Shaping a minibinder for a Halococcus ring nuclease

The surface this binder covers on the CRISPR-associated ring nuclease of Halococcus sp. PRR34 spans helices, strands and loops, mixing aromatic side chains with charged ones.

Target sequence: MVTGWVTNGTTTLEAIVNPINAACHKGFVPDRLYIIENPKVTDEVARAVDLATEIVDAYEGDELDIRITSIDSELDFDRLYAHTREAIEEVHEDDGEVAVDFTPGRKFMSALAFATGMRYDADHVYYFYLEDTPRGRLYPSIPRTKSRLYDFTEVL

The starting binder, with two helices and 63 residues: MSEEERREEEREFLEFLEELKKDFEEALKLAFKYMDPEEAEELEKAFRKYFEKFIEVVKKRLQ

Backbone model:
Amino acid sequence: MVTGWVTNGTTTLEAIVNPINAACHKGFVPDRLYIIENPKVTDEVARAVDLATEIVDAYEGDELDIRITSIDSELDFDRLYAHTREAIEEVHEDDGEVAVDFTPGRKFMSALAFATGMRYDADHVYYFYLEDTPRGRLYPSIPRTKSRLYDFTEVL
Amino acid sequence: MSEEERREEEREFLEFLEELKKDFEEALKLAFKYMDPEEAEELEKAFRKYFEKFIEVVKKRLQ
Repeated sequence: MVTGWVTNGTTTLEAIVNPINAACHKGFVPDRLYIIENPKVTDEVARAVDLATEIVDAYEGDELDIRITSIDSELDFDRLYAHTREAIEEVHEDDGEVAVDFTPGRKFMSALAFATGMRYDADHVYYFYLEDTPRGRLYPSIPRTKSRLYDFTEVL
Repeated sequence: MSEEERREEEREFLEFLEELKKDFEEALKLAFKYMDPEEAEELEKAFRKYFEKFIEVVKKRLQ
């Protein structure tokens, strides 16, 4: 069964990879990573996909399939929306499960990812919450009492 | 973890959700400016249906 992960590129590397690591720890190990980028974040996205690949490998997942969408402007809302919608549709056409992660990116990117994930029935819609904001820390070096991976498709 | 500690954590999370809601309201204004209005309307409906419901569930747990 294919497992997909849909996320946004950002300058904050840990915001991209920490939710992936937390999900792997809970048993959702991605087979595909869909990530959208603009020119301001290409270096960070490159590092994030390398780390995500190592994380998935550490949890004994299959080789991670990287699907990058490149756009010219972070304000291209149609492309931001289509990135998430199309990833959900593609994974579901392959009879897979897809997680949409709205942790990384500018606030409007998070809003679009959340709403699109919920609208098109993503199997998970995740947010990685930090109580204190320990910058630069990677999961699992963050104490469990300081972080939580919330799934908005589940009633808490 | 004590019941009091659990409630305080949920109260802090609720405060975060309320701040995030404000951010998402601003994001929706941008969505109506920069994308197809029919698609922006569908996204707004999803936000009202799901994000606001999630907040209500957390509030109910604090009662």

Every structure and binding effect here is computed, and none has been tested in the laboratory. Each mutant is built on the running best and compared with it. Swaps are always in the binder, and residues numbered above 63 belong to the target.

Problem: What happens with aspartate 23 to tryptophan in the first helix and phenylalanine 54 to tryptophan in the second?

Solution: Predicted binding is greatly reduced. Trp23 still touches target Lys107 but cannot keep the aspartate's salt bridge. Trp54 stays against Phe152 and Leu156 and adds a backbone hydrogen bond, while binder Tyr50 loses Phe114. The bulkier rings may disturb nearby packing.

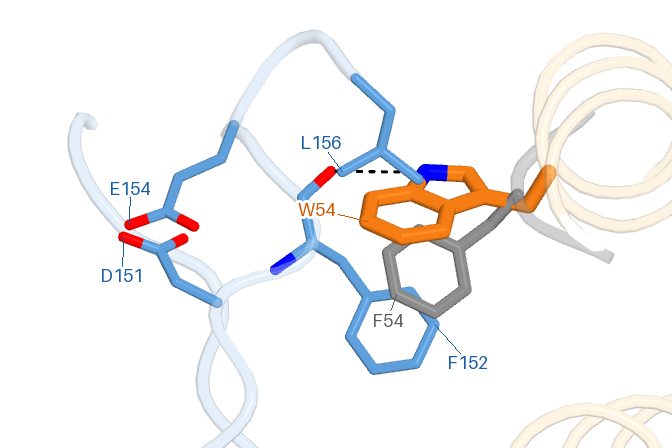
Phenylalanine 54 (gray) to tryptophan (orange), with target Phe152 and Leu156 (blue). Dashes in these pictures mark polar contacts in a single prediction; the text goes by what most predictions agree on, which may be fewer bonds.

Problem: How do leucine 43 to lysine and phenylalanine 54 to lysine fare in the second helix?

Solution: They sharply reduce predicted binding, leaving no reliable pose. Leu43 lay against target Tyr81, Ala115 and Thr116, and Phe54 against Phe152 and Leu156. Charge probably suits these largely nonpolar patches poorly.

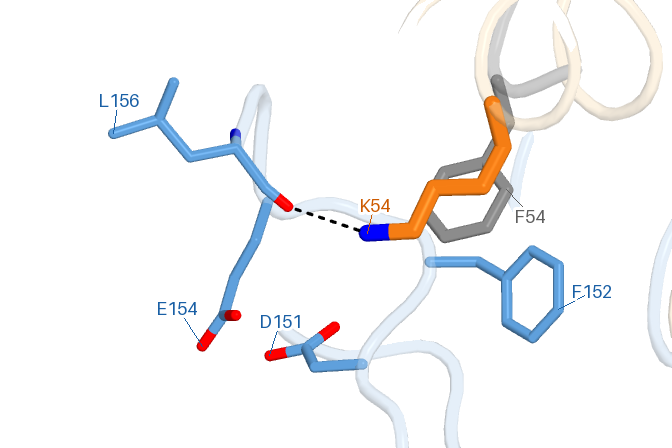
Phenylalanine 54 to lysine, with target Phe152 and Leu156.

Problem: What about phenylalanine 54 to tyrosine and valine 57 to tyrosine, late in the second helix?

Solution: Predicted binding is greatly improved. Tyr54 keeps target Phe152 and trades Leu156 for Val155. Tyr57 rests on Val155, which the valine only grazed, and binder Lys53 joins them. Fuller coverage of this hydrophobic patch may explain the gain. Both swaps enter the running best.

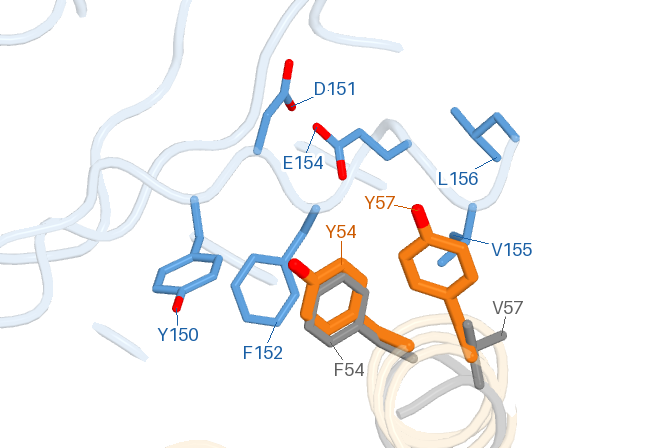
Phenylalanine 54 and valine 57 to tyrosines, with target Phe152 and Val155.

Problem: What follows from phenylalanine 51 to tyrosine and lysine 53 to histidine, on the same helix?

Solution: The result is a large reduction in predicted binding. Tyr51 keeps target Phe114 and Phe152 but brings a polar hydroxyl among them. His53 loses the lysine's hydrogen bond to the Val155 backbone. Either could be costly.

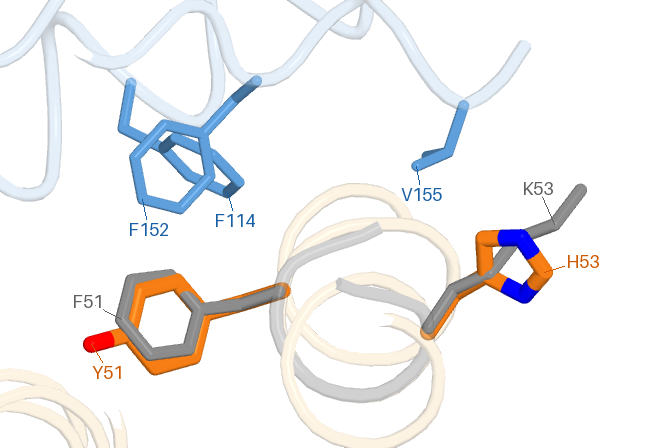
Phenylalanine 51 to tyrosine and lysine 53 to histidine, with target Phe114, Phe152 and Val155.

Problem: And phenylalanine 51 to leucine with lysine 53 to methionine?

Solution: Again, predicted binding is much reduced. The smaller Leu51 reaches target Phe114 but not Phe152, and Met53 finds no stable partner. Hydrophobicity alone seems insufficient for this pair.

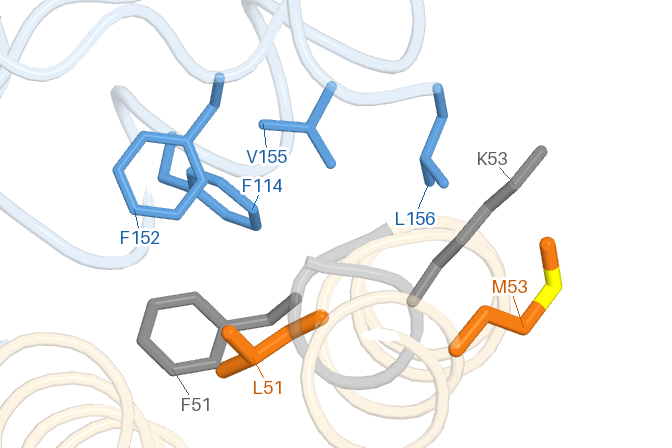
Phenylalanine 51 to leucine and lysine 53 to methionine, with target Phe114, Phe152 and Val155.

Problem: How does the second helix take glutamate 42 to tryptophan and phenylalanine 47 to tryptophan?

Solution: Predicted binding is strongly reduced. Trp42 remains beside target Arg119 without a complementary charge, and Trp47 only brushes Phe114, where phenylalanine sat snugly. Binder Leu28 and Leu43 also lose contacts, suggesting crowding.

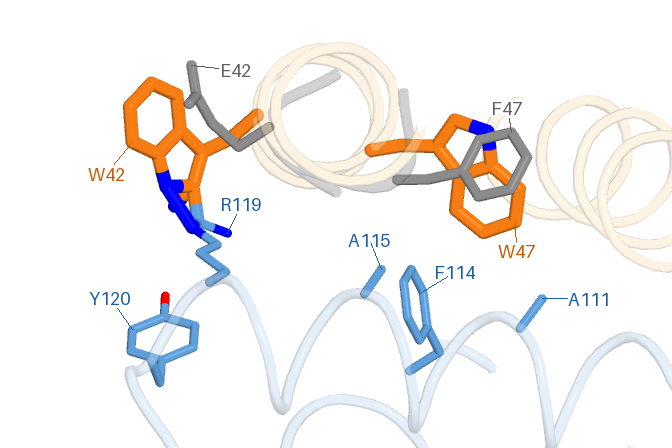
Glutamate 42 and phenylalanine 47 to tryptophans, with target Phe114 and Arg119.

Problem: What comes of glutamate 12 to isoleucine, phenylalanine 13 to threonine and leucine 43 to valine?

Solution: Predicted binding is essentially unchanged. Ile12 removes a like charge near target Glu131. Thr13 gives up Tyr129 but hydrogen bonds to Tyr150, and Val43 exchanges Thr116 for Leu112. Gains and losses may cancel, and the swaps are not kept.

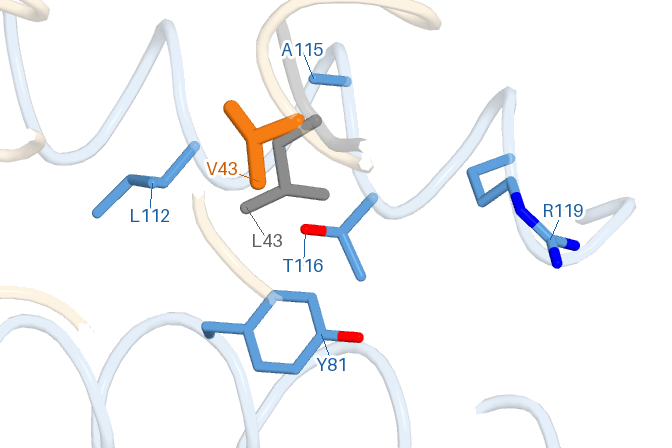
Leucine 43 to valine, with target Tyr81, Leu112 and Ala115.

Problem: What if the first helix carries glutamate 12 to tyrosine, leucine 17 to phenylalanine and alanine 31 to methionine?

Solution: This mutant's predicted binding is greatly reduced. Tyr12 gains a hydrogen bond to target Tyr127, Phe17 keeps Phe152, and Met31 reaches Leu112 as well as Phe77. However, the binder shifts, and its Phe16 and Phe24 lose contacts, perhaps displaced by the added bulk.

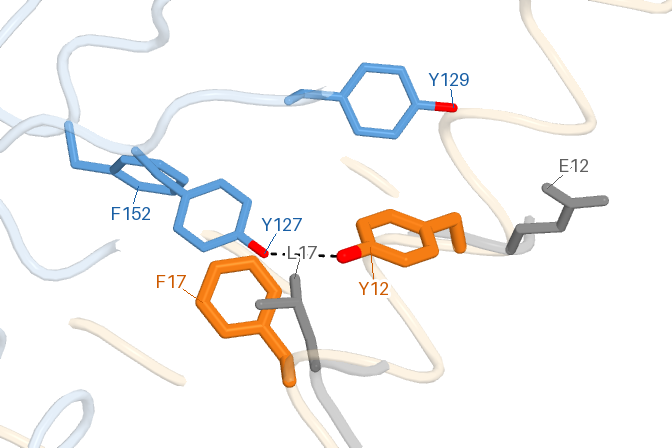
Glutamate 12 to tyrosine and leucine 17 to phenylalanine, old binder overlaid on the new pose, with target Tyr127, Tyr129 and Phe152.

Problem: Where do leucine 17 to isoleucine and leucine 43 to tyrosine lead?

Solution: Predicted binding is severely reduced, and the binder's placement becomes uncertain. Tyrosine may be too large for the leucine's place by target Tyr81 and Ala115, though isoleucine could also fit Phe152 less well.

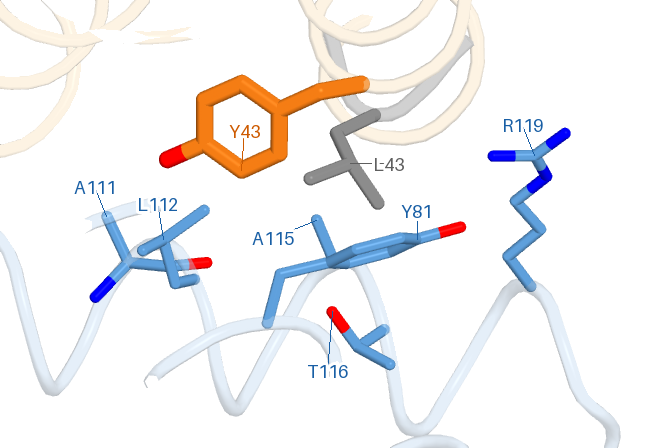
Leucine 43 to tyrosine, with target Tyr81, Ala115 and Thr116.

Problem: How about glutamate 42 to glutamine, phenylalanine 51 to valine and lysine 53 to phenylalanine?

Solution: Together they greatly reduce predicted binding. No dependable pose shows why, but valine is probably too short to span target Phe114 and Phe152 as Phe51 does.

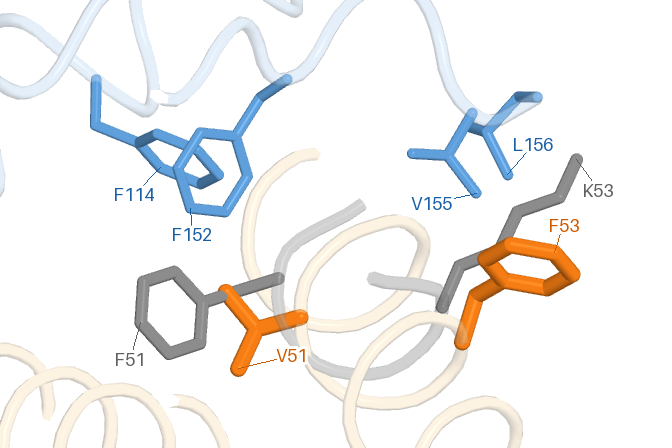
Phenylalanine 51 to valine and lysine 53 to phenylalanine, with target Phe114, Phe152 and Val155.

Problem: What do leucine 28 to proline and alanine 31 to isoleucine do in the first helix?

Solution: Predicted binding is sharply reduced. Ile31 retains target Phe77, but Pro28 loses the leucine's hold on Ala111. Proline lacks the backbone amide hydrogen a helix relies on, so distortion is plausible.

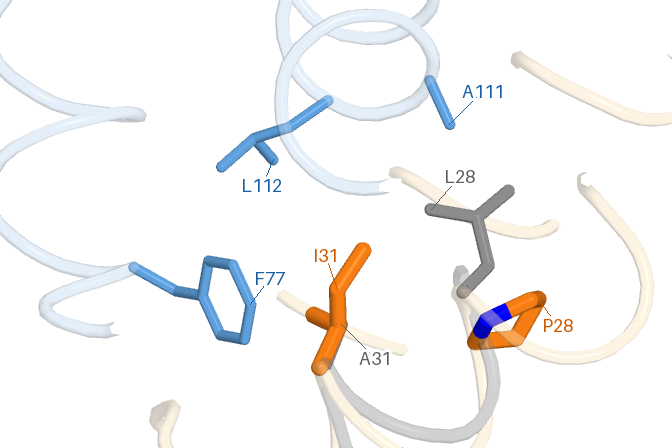
Leucine 28 to proline and alanine 31 to isoleucine, with target Phe77 and Ala111.

Problem: What results from phenylalanine 16 to histidine, phenylalanine 24 to leucine and alanine 46 to threonine?

Solution: Predicted binding is improved. His16 stays against target Tyr127 and Tyr129 and adds a hydrogen bond to Tyr127. Leu24 keeps Phe102 and Ala111 while trading Ser110 for Lys107. Thr46 extends beyond Arg119 to Ala115 and Met118. Any of these could contribute, and all three join the running best.

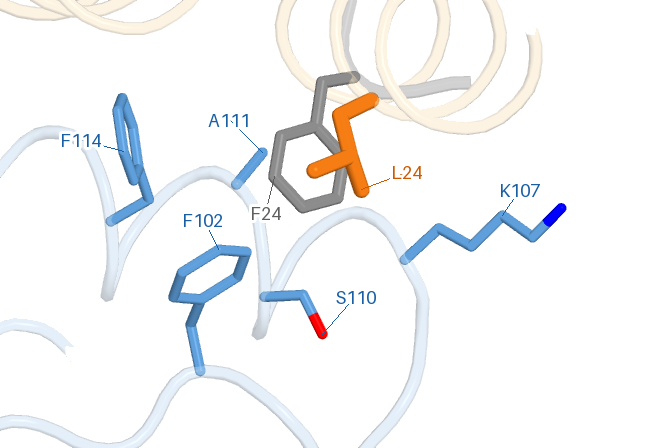
Phenylalanine 24 to leucine, with target Phe102, Lys107 and Ala111.

Problem: What is the effect of glutamate 9 to alanine, aspartate 23 to glutamine and glutamate 39 to aspartate?

Solution: They leave predicted binding about unchanged. Ala9 and Gln23 give up salt bridges to target Arg148 and Lys107, and the shorter Asp39 loses a hydrogen bond to Tyr81. These polar links appear dispensable, perhaps because water competes for them.

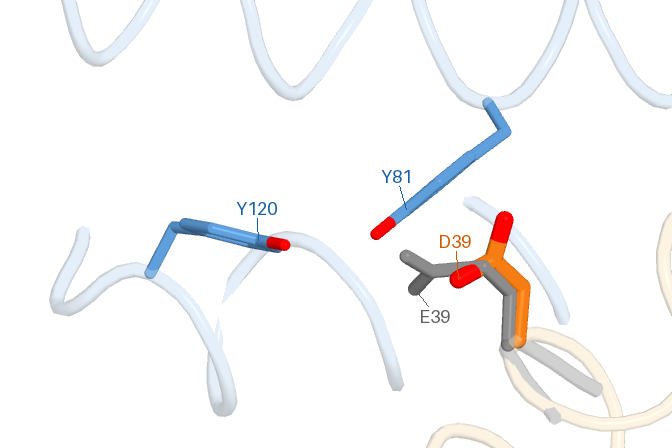
Glutamate 39 to aspartate, with target Tyr81 and Tyr120.

Problem: And just aspartate 23 to glutamine with glutamate 39 to aspartate?

Solution: Predicted binding is again much the same. Gln23 only skims target Lys107, and Asp39 sits near the like charge of Asp78 while still touching Tyr81. The running best stands.

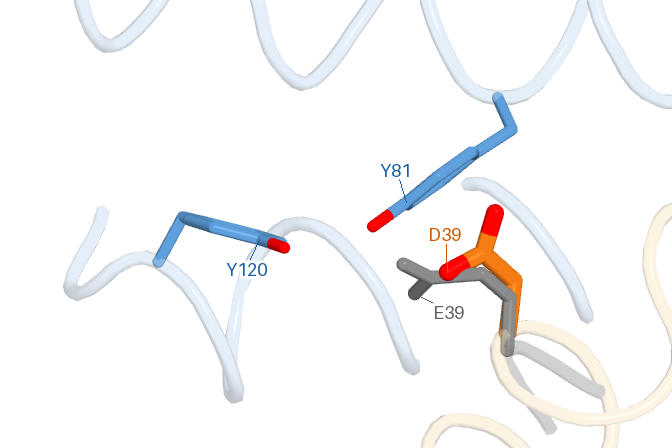
Glutamate 39 to aspartate, with target Tyr81 and Tyr120.

Problem: How do glutamate 12 to lysine and leucine 28 to proline combine?

Solution: Predicted binding is reduced. Lys12 turns a like-charge pairing with target Glu131 into a salt bridge, but Pro28 loses Leu112, and nearby binder Leu30 and Tyr34 lose contacts too. Proline is the likelier cause.

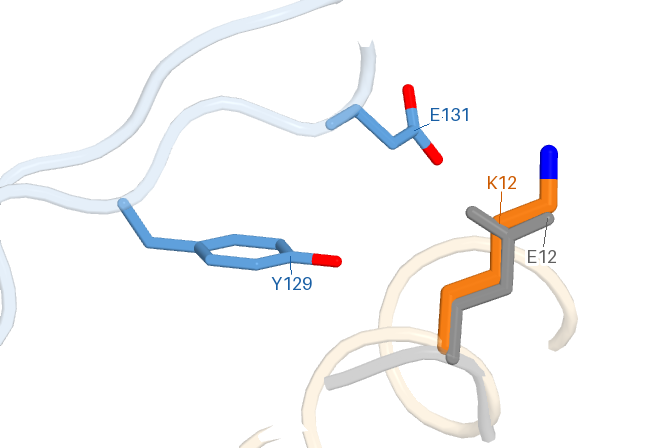
Glutamate 12 to lysine, with target Tyr129 and Glu131.

Problem: What about glutamate 9 to alanine and glutamate 12 to serine, early in the first helix?

Solution: No real change in predicted binding follows. Both remove negative charge near target Glu131, and Ser12 hydrogen bonds to Tyr129, but the Arg148 salt bridge goes. Neither swap is kept.

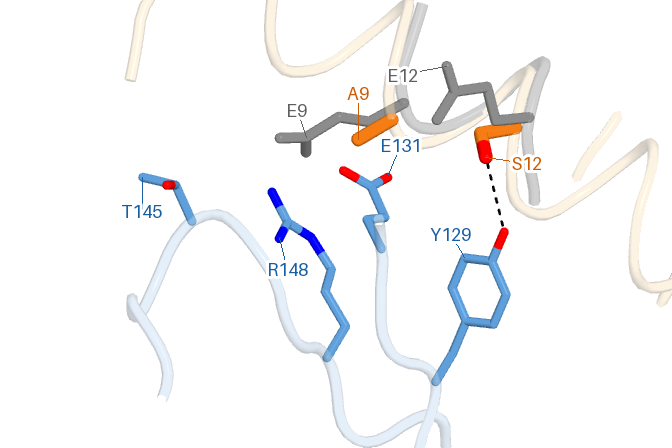
Glutamate 9 to alanine and glutamate 12 to serine, with target Tyr129, Glu131 and Arg148.

Problem: What if glutamate 12 to serine accompanies glutamate 39 to aspartate?

Solution: Predicted binding is roughly unchanged. Ser12 gains a hydrogen bond to target Tyr129 as Asp39 loses one to Tyr81, possibly an even trade. The running best stays.

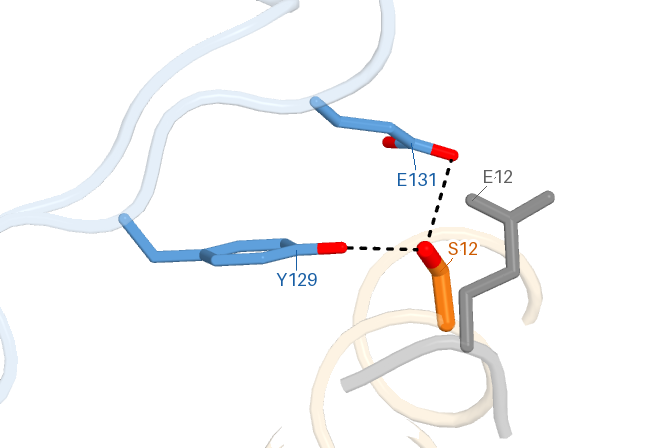
Glutamate 12 to serine, with target Tyr129 and Glu131.

Problem: What happens with histidine 16 to phenylalanine and phenylalanine 51 to glutamate?

Solution: Predicted binding is greatly reduced, with no trustworthy pose. Earlier designs accommodate Phe16, so suspicion falls on Glu51, which puts a charge where a ring met target Phe102, Phe114 and Phe152.

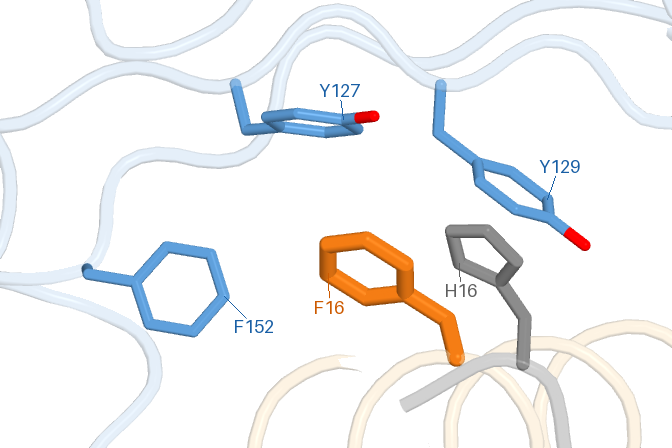
Histidine 16 to phenylalanine, with target Tyr127 and Tyr129.

The overall best carries His16, Leu24, Thr46, Tyr54 and Tyr57. Its interface is confidently modeled, and its predicted binding is greatly improved over the start.

Final sequence: MSEEERREEEREFLEHLEELKKDLEEALKLAFKYMDPEEAEELEKTFRKYFEKYIEYVKKRLQ

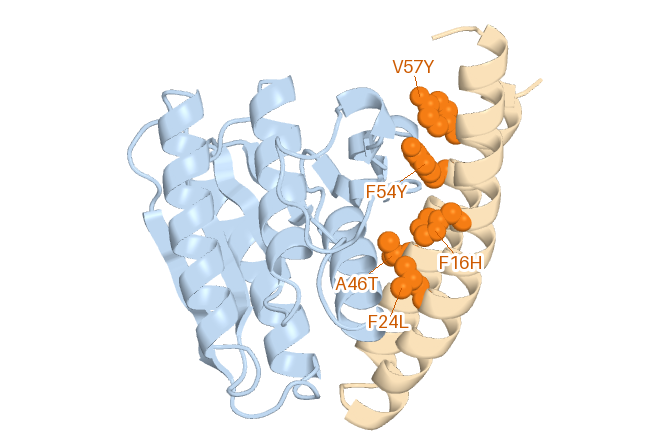
The final complex, target pale blue and binder pale orange, with changed side chains as orange spheres.

The predictions favor a binder with a closely fitted hydrophobic center. Binder Phe51 meets target Phe102, Phe114 and Phe152, and every mutant replacing it does much worse, though each carries other swaps. Tyrosines at 54 and 57 cover target Val155, while Lys53 bonds to its backbone. Modest aliphatic side chains suit binder positions 24, 28 and 43. A hydrogen-bonding ring at 16 and threonine at 46 are favored as a set with Leu24.

The predictions are more permissive about the charges at binder positions 9, 12, 23 and 39. They argue against charge at 43, 51 or 54, proline within the first helix, and oversized side chains where the fit is already close.